The target is an aspartyl protease from Leptospiraceae.

Target sequence: MGKIMQAAQVINYADTLAQKKLAELTVDFLVDTGAAMLCMPIDLIEKLGLTERSRREVITANGKVQRRVFSPVRIIVNDRDADMNVMELPIGTPPQMGYLVLETLDLYPDPKNQRLTGNPAHDGKMVVDLL

Starting minibinder sequence: SKREKKDKIRLLIYLLGEEVHKVPGITEEEMYNILKKYALEIIDVVGVDKKKGEKLFEEHAKEVDIPEGIKKQPEDFAFFFMVKFTKKLILKYN

A model of the two together, with the target as the first chain:
């Protein structure tokens, strides 16, 4: 149906306790439930100062390729936040918010209105207050 | 505090991913044992009775529907599993 774009703040903290910001950006993410992870092109990853954590193979239309996975960002959507590792994307690919991100933020796509909504099973309330 | 519990749960889910990453060719039994270990920690942090939390974990392990795309990535599987378990735990007992 219609694509969903979601602006979010992403923050690189010095540690997992989120005590010191090293860098931050506001990014317009394409919501893509066909993707699993939070994904960004390498130039944004470099601006955030993220460090390579691992590599994994992914299947593309052109066969198997390796993608680097980087240290986490804190992603903030309105009043919700989560810590998510970041997978690199090819240059020119729009940043993507995959379904693991949506699940962690307890957000659901609403294609009719081209936006993310709160969890309908919880009257739109956010369970992730402890996540 | 609520903030402290949130920070601990986030750390536990992060450490789960690190532990799964370190087991090449992880078996179903190895994955189950690692998931249960971290689930018990999360049950304690949320403040749910251990027996009730363990029962919910066992039910979750039997019921969880894992998208095909993440079954092949052990770290993604573990992350998705634990996020869903933690949500169930909070909704049912918190």
């Amino acid at each position: 149906m219609g694509k969903i774009m979601q602006a979010a703040q992403v923050i690189n903290y010095a540690d997992t306790l989120a005590q010191k910001k090293l860098a931050e950006l506001t990014v317009d993410f394409l919501v893509d439930t066909g993707a699993a992870m939070l994904c960004m092109p390498i130039d944004l990853i470099e601006k955030l100062g993220l460090t390579e954590r691992s590599r994994r193979e992914v299947i593309t239309a052109n066969g198997k390729v390796q993608r680097r996975v980087f240290s986490p960002v804190r992603i903030i959507v309105n009043d919700r936040d989560a810590d998510m590792n970041v997978m690199e994307l090819p240059i020119g690919t729009p940043p993507q918010m995959g379904y693991l991100v949506l699940e962690t933020l307890d957000l659901y796509p609403d294609p009719k209105n081209q936006r993310l909504t709160g969890n309908p099973a919880h009257d739109g309330k956010m369970v992730v207050d402890l996540l | 505090s609520k903030r402290e519990k949130k920070d601990k749960i986030r750390l536990l889910i992060y450490l789960l991913g690190e532990e799964v990453h370190k087991v090449p060719g992880i078996t179903e039994e190895e994955m189950y044992n690692i998931l249960k270990k971290y689930a018990l920690e999360i049950i304690d942090v949320v403040g749910v009775d251990k027996k009730k939390g363990e029962k919910l974990f066992e039910e979750h392990a039997k019921e969880v529907d894992i998208p095909e795309g993440i079954k092949k990535q052990p770290e993604d599987f573990a992350f998705f599993f634990m996020v869903k378990f933690t949500k169930k735990l909070i909704l049912k007992y918190n």

All structures and effects on binding described here are computed, and none has been measured.

The variant with R10L, in the binder's first helix, is predicted to bind more weakly than the starting design, which serves as the baseline until a variant improves on it. Binder R10 forms salt bridges with target D81 and D83 and hydrogen bonds to the backbone of D81 and L131, although it lies near the like-charged target R74. Leucine only rests against target A82, apparently too little to replace those interactions.

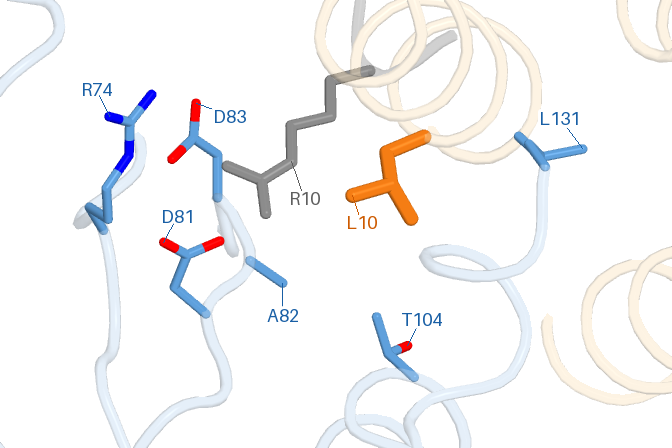
R10L near target R74, D81, A82 and D83, with the old side chain in gray, the new one in orange and target residues in blue. Dashes in these pictures mark polar contacts in a single prediction; some don't hold up in repeat predictions, and the text doesn't count them.

K87I, in helix 5, is expected to weaken binding greatly. Binder K87 pairs with target E103 and D106, hydrogen bonds to the E103 backbone and lies against V128 and L131. The variant cannot be placed reliably on the target, so the need for a positive charge here is an inference from the baseline.

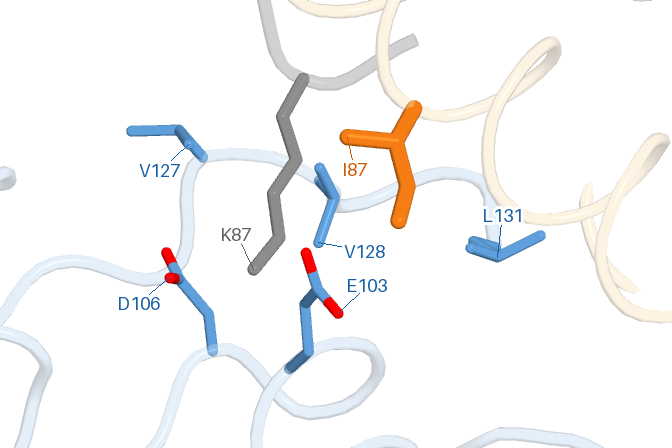
K87I beside target E103, D106, V128 and L131.

Introducing R10V into helix 1 sharply decreases predicted affinity. Valine touches target D83 but gives up arginine's salt bridges and backbone hydrogen bonds. Its short reach and beta branching, which helices disfavor, may explain why it fares worse than leucine.

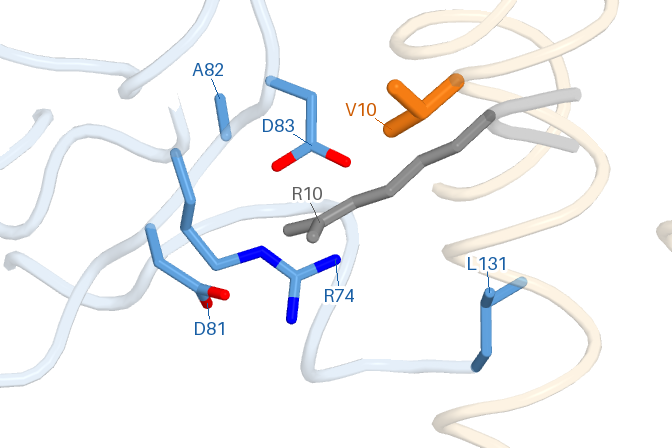
R10V among target R74, D81, D83 and L131.

I9L, also in helix 1, renders the binder neither more nor less potent in the model. Isoleucine sits against target L130, whereas leucine only grazes target L131. The exact shape of this hydrophobic side chain seems to matter little, and the baseline keeps I9.

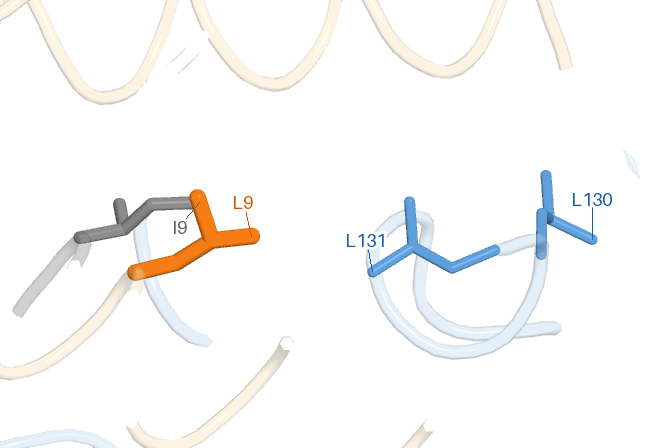
I9L next to target L130 and L131.

The variant with K2R, at the start of helix 1, is comparable to the baseline in predicted binding and is not kept. Arginine preserves the salt bridge to target D129, as a conservative substitution often does, while the packing moves from D129 to L130.

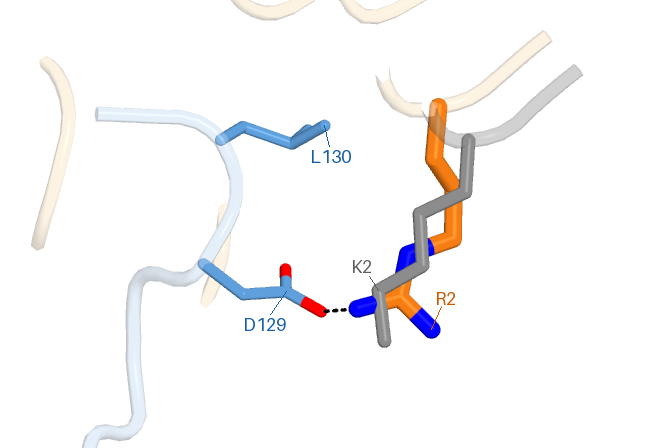
K2R with target D129 and L130.

Together, V83R and T86I in helix 5 are expected to weaken binding. Binder V83 leans on target E103, while arginine reaches target T104 and the backbone of target D83. Binder T86 touches target L131, but isoleucine finds no lasting partner. The binder also shifts on the target, and neither substitution can be blamed alone.

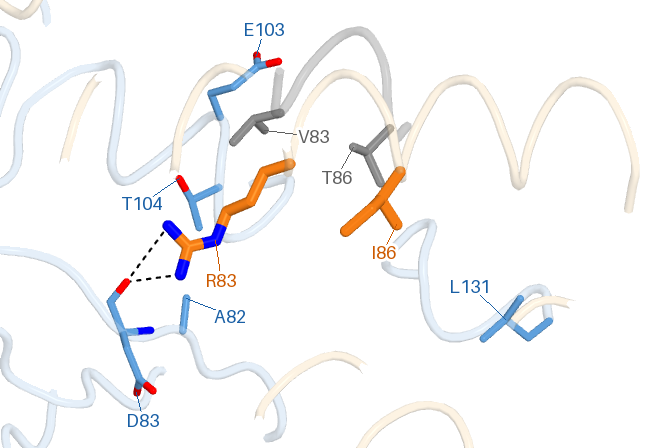
V83R and T86I near target D83, E103, T104 and L131.

Introducing K84Y into helix 5 lowers computed affinity. Tyrosine still lies against target E103, but a hydrogen bond replaces lysine's salt bridge, and binder R10 loses its bridge to target D83. A neutral donor may be a poorer partner for this acidic site.

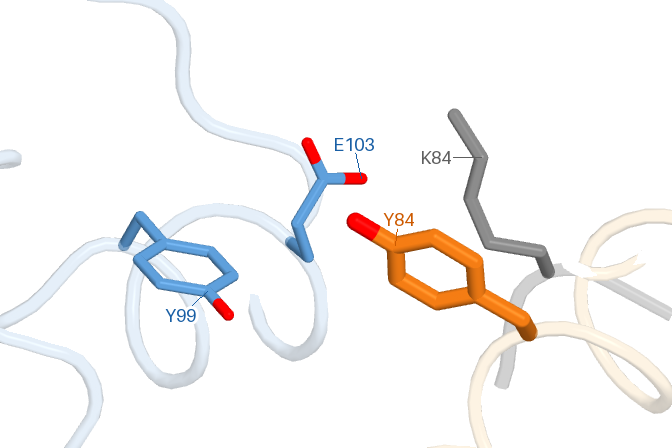
K84Y beside target Y99 and E103.

R10L in helix 1 combined with L91S in helix 5 makes the binder less potent in the prediction. L10 again trades arginine's polar network for contact with target A82, while position 91 exchanges packing against target V127 for a hydrogen bond to target H122. Because R10L is unfavorable alone, the pair says little about serine.

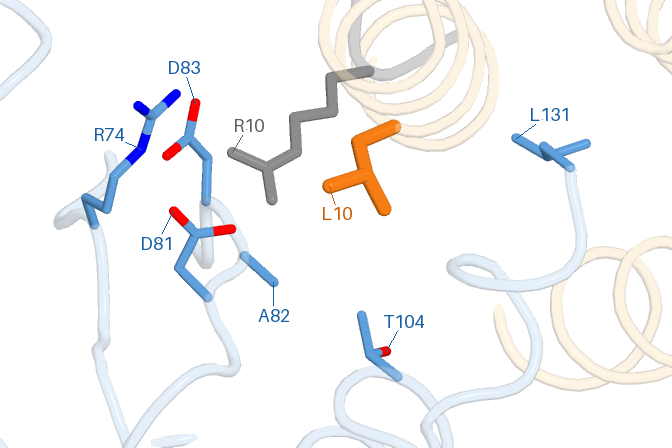
R10L near target D81, A82, D83 and L131.

The variant with I9K in helix 1 and D76W in helix 5 is predicted to bind far more weakly than the baseline. K9 merely brushes target L130, where isoleucine packed. Tryptophan spreads over target A36, M37 and L100 but forfeits aspartate's salt bridge to target R56. Either loss could contribute, and the added hydrophobic contact does not rescue the pair.

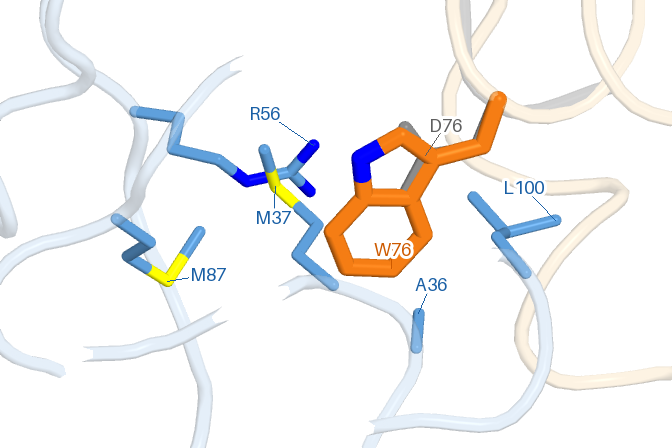
D76W among target A36, M37, R56 and L100.

E18H in helix 1 and T86V in helix 5 are together expected to leave binding about unchanged. Histidine gives up glutamate's salt bridge to target R53, while valine, similar in shape to threonine, stays against target L131. The bridge may be dispensable, unless valine offsets its loss. Neither substitution is carried forward.

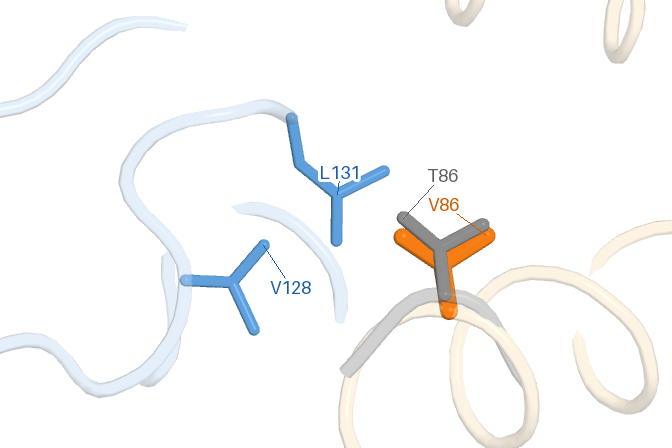
T86V next to target V128 and L131.

Introducing D76K into helix 5 greatly decreases predicted affinity. Binder D76 pairs with target R56 and touches target L100. Lysine would put a positive charge near that arginine, so repulsion is plausible, although the variant yields no dependable bound structure to inspect.

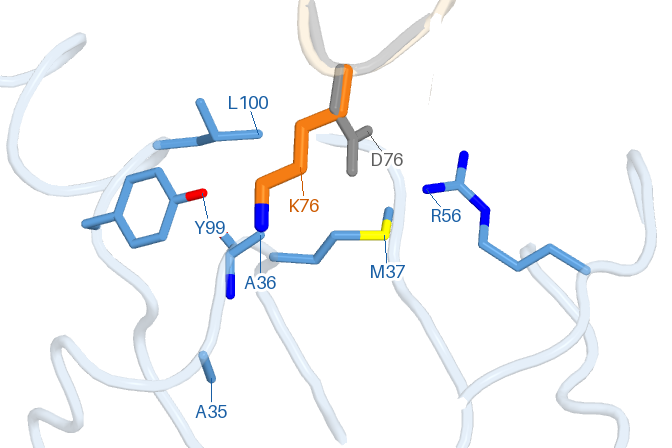
D76K, laid onto the baseline's pose, near target R56, Y99 and L100.

F80L, in helix 5, renders the binder far more potent in the model. Leucine meets the same target residues as phenylalanine, namely Y99, L100 and E103, so the contacts alone do not explain the gain. A smaller, nonaromatic side chain may fit this patch more comfortably. This variant becomes the baseline.

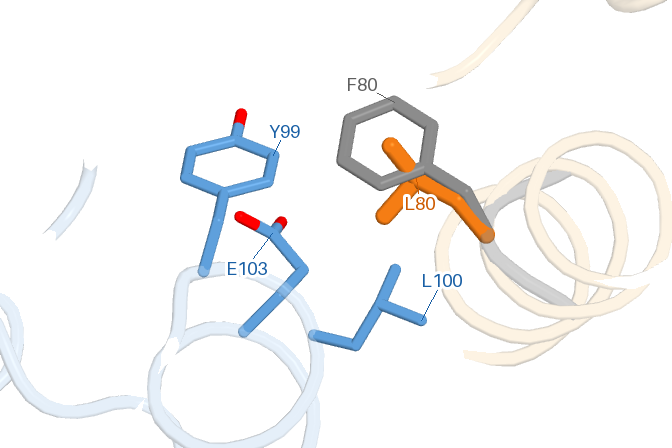
F80L against target Y99, L100 and E103.

The variant with D76V is a weaker predicted binder than the new baseline. Valine contacts target A36, Y99 and L100 from helix 5 but cannot pair with target R56, and binder K84 loses its salt bridge to target E103. As with tryptophan and lysine, the result suggests that this position needs its negative charge.

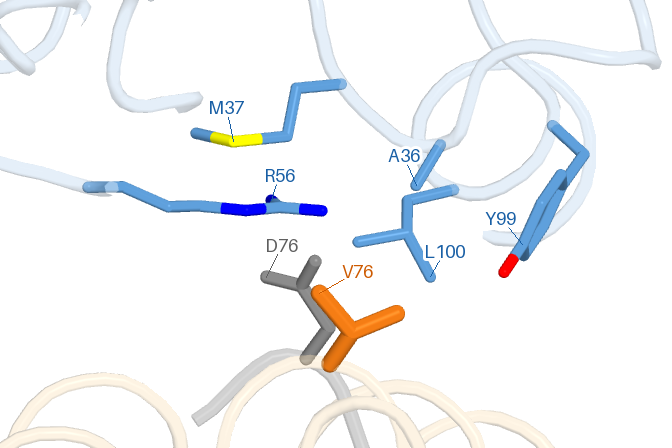
D76V near target A36, R56, Y99 and L100.

Y14L, in helix 1, is expected to strengthen binding. Leucine keeps the contact with target P72 while giving up tyrosine's hydrogen bond to target R53. Shedding the bulky ring may be worth more than that bond. The substitution joins F80L in the baseline.

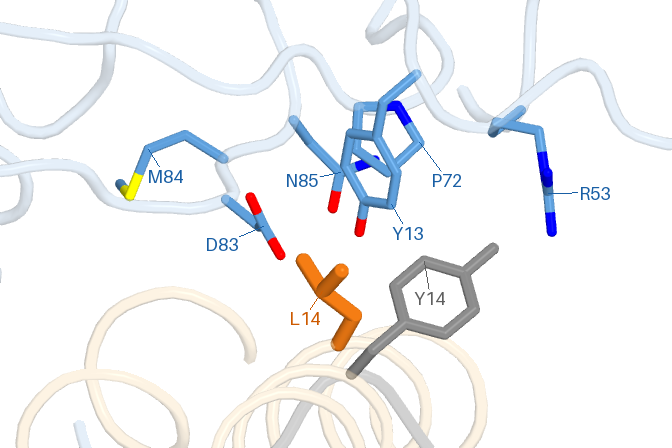
Y14L beside target R53, P72, D83 and M84.

Introducing L14F at the same position reduces computed affinity. Phenylalanine still meets target P72, but nearby, binder D7 loses a salt bridge to target R74 and binder R10 no longer packs against target D81. Both aromatic residues trail leucine, which suggests that the ring, rather than tyrosine's hydroxyl, is the drawback.

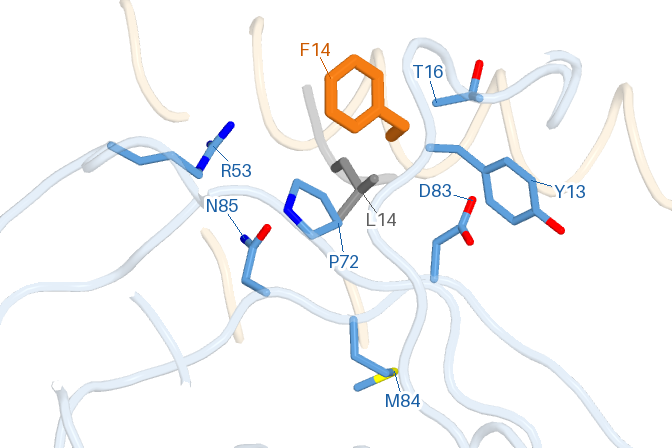
L14F with target R53, P72, D83 and M84.

L14R leaves the binder's predicted potency about where it was. Arginine maintains contact with target P72 and adds a salt bridge to target D83, while binder E18 loses its bridge to target R53. These changes may balance, and a flexible chain seems better tolerated here than a ring. The baseline retains L14.

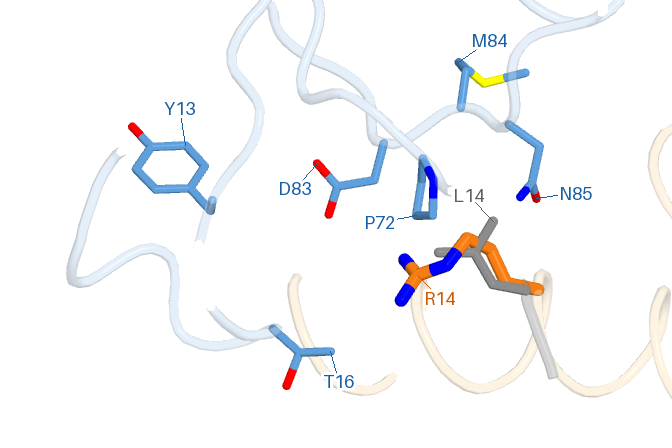
L14R near target P72, D83 and M84.

The variant with R10M in helix 1 and L80M in helix 5 is predicted to bind more strongly than the baseline. M10 abandons arginine's polar network, escapes the like charge of target R74 and lies against target D83 and T104. M80 keeps leucine's partners, target Y99, L100 and E103, and binder K6 gains a hydrogen bond to the backbone of target D81. Arginine's charge is therefore not essential, and a long, unbranched side chain may be what position 10 needs. The gain cannot be assigned to either substitution, and both enter the baseline.

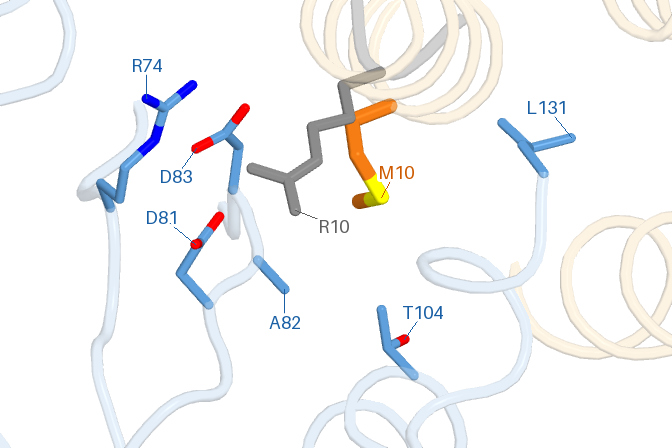
R10M among target R74, D81, D83 and T104.

F79Q, in helix 5, is expected to have little effect on binding. Phenylalanine touches target M84 and L100, whereas glutamine keeps only L100. New contacts from binder M10 to target A82 and V128 may compensate. The baseline keeps F79.

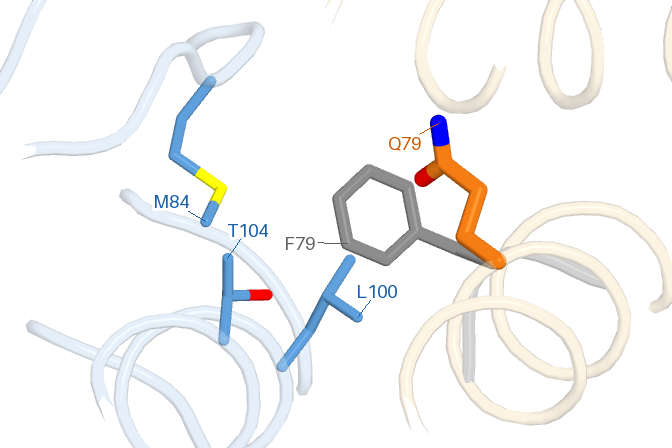
F79Q beside target M84, L100 and T104.

The best design overall carries R10M, Y14L and F80M relative to the start. It is predicted to bind far better, with a confidently modeled interface.

Final sequence: SKREKKDKIMLLILLLGEEVHKVPGITEEEMYNILKKYALEIIDVVGVDKKKGEKLFEEHAKEVDIPEGIKKQPEDFAFMFMVKFTKKLILKYN

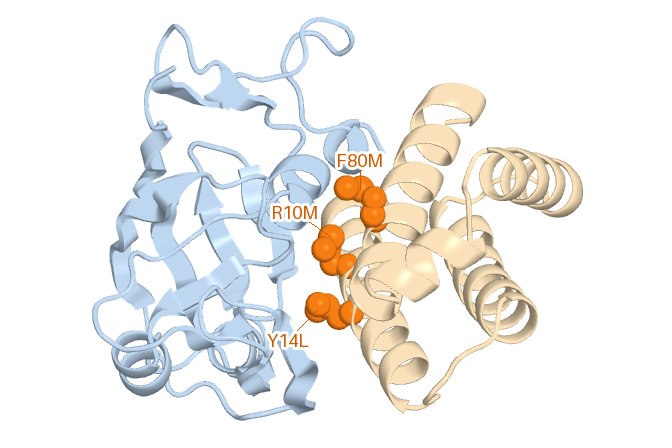
The final complex, with the target in pale blue, the binder in pale orange and side chains that differ from the start as orange spheres.

For this target, the predictions favor an interface carried by binder helices 1 and 5, with charges matched at particular sites. In helix 5, they favor an acid at position 76 facing target R56, lysine at 87 between target E103 and D106, and lysine over tyrosine at 84 beside E103. Position 80 does best with leucine or methionine against target Y99, L100 and E103. In helix 1, position 14 prefers a nonaromatic side chain, leucine or arginine, against target P72. Position 10 appears to want length near target D83, supplied by arginine or by methionine, the latter tested only alongside M80.

Binder positions 2, 9 and 79 tolerate the single substitutions tried. The predictions argue against aromatic rings at 14 and 80, leucine or valine at 10, and removing the charge at 76 or 87. Extra hydrophobic contact at 76 is not expected to make up for the salt bridge it replaces.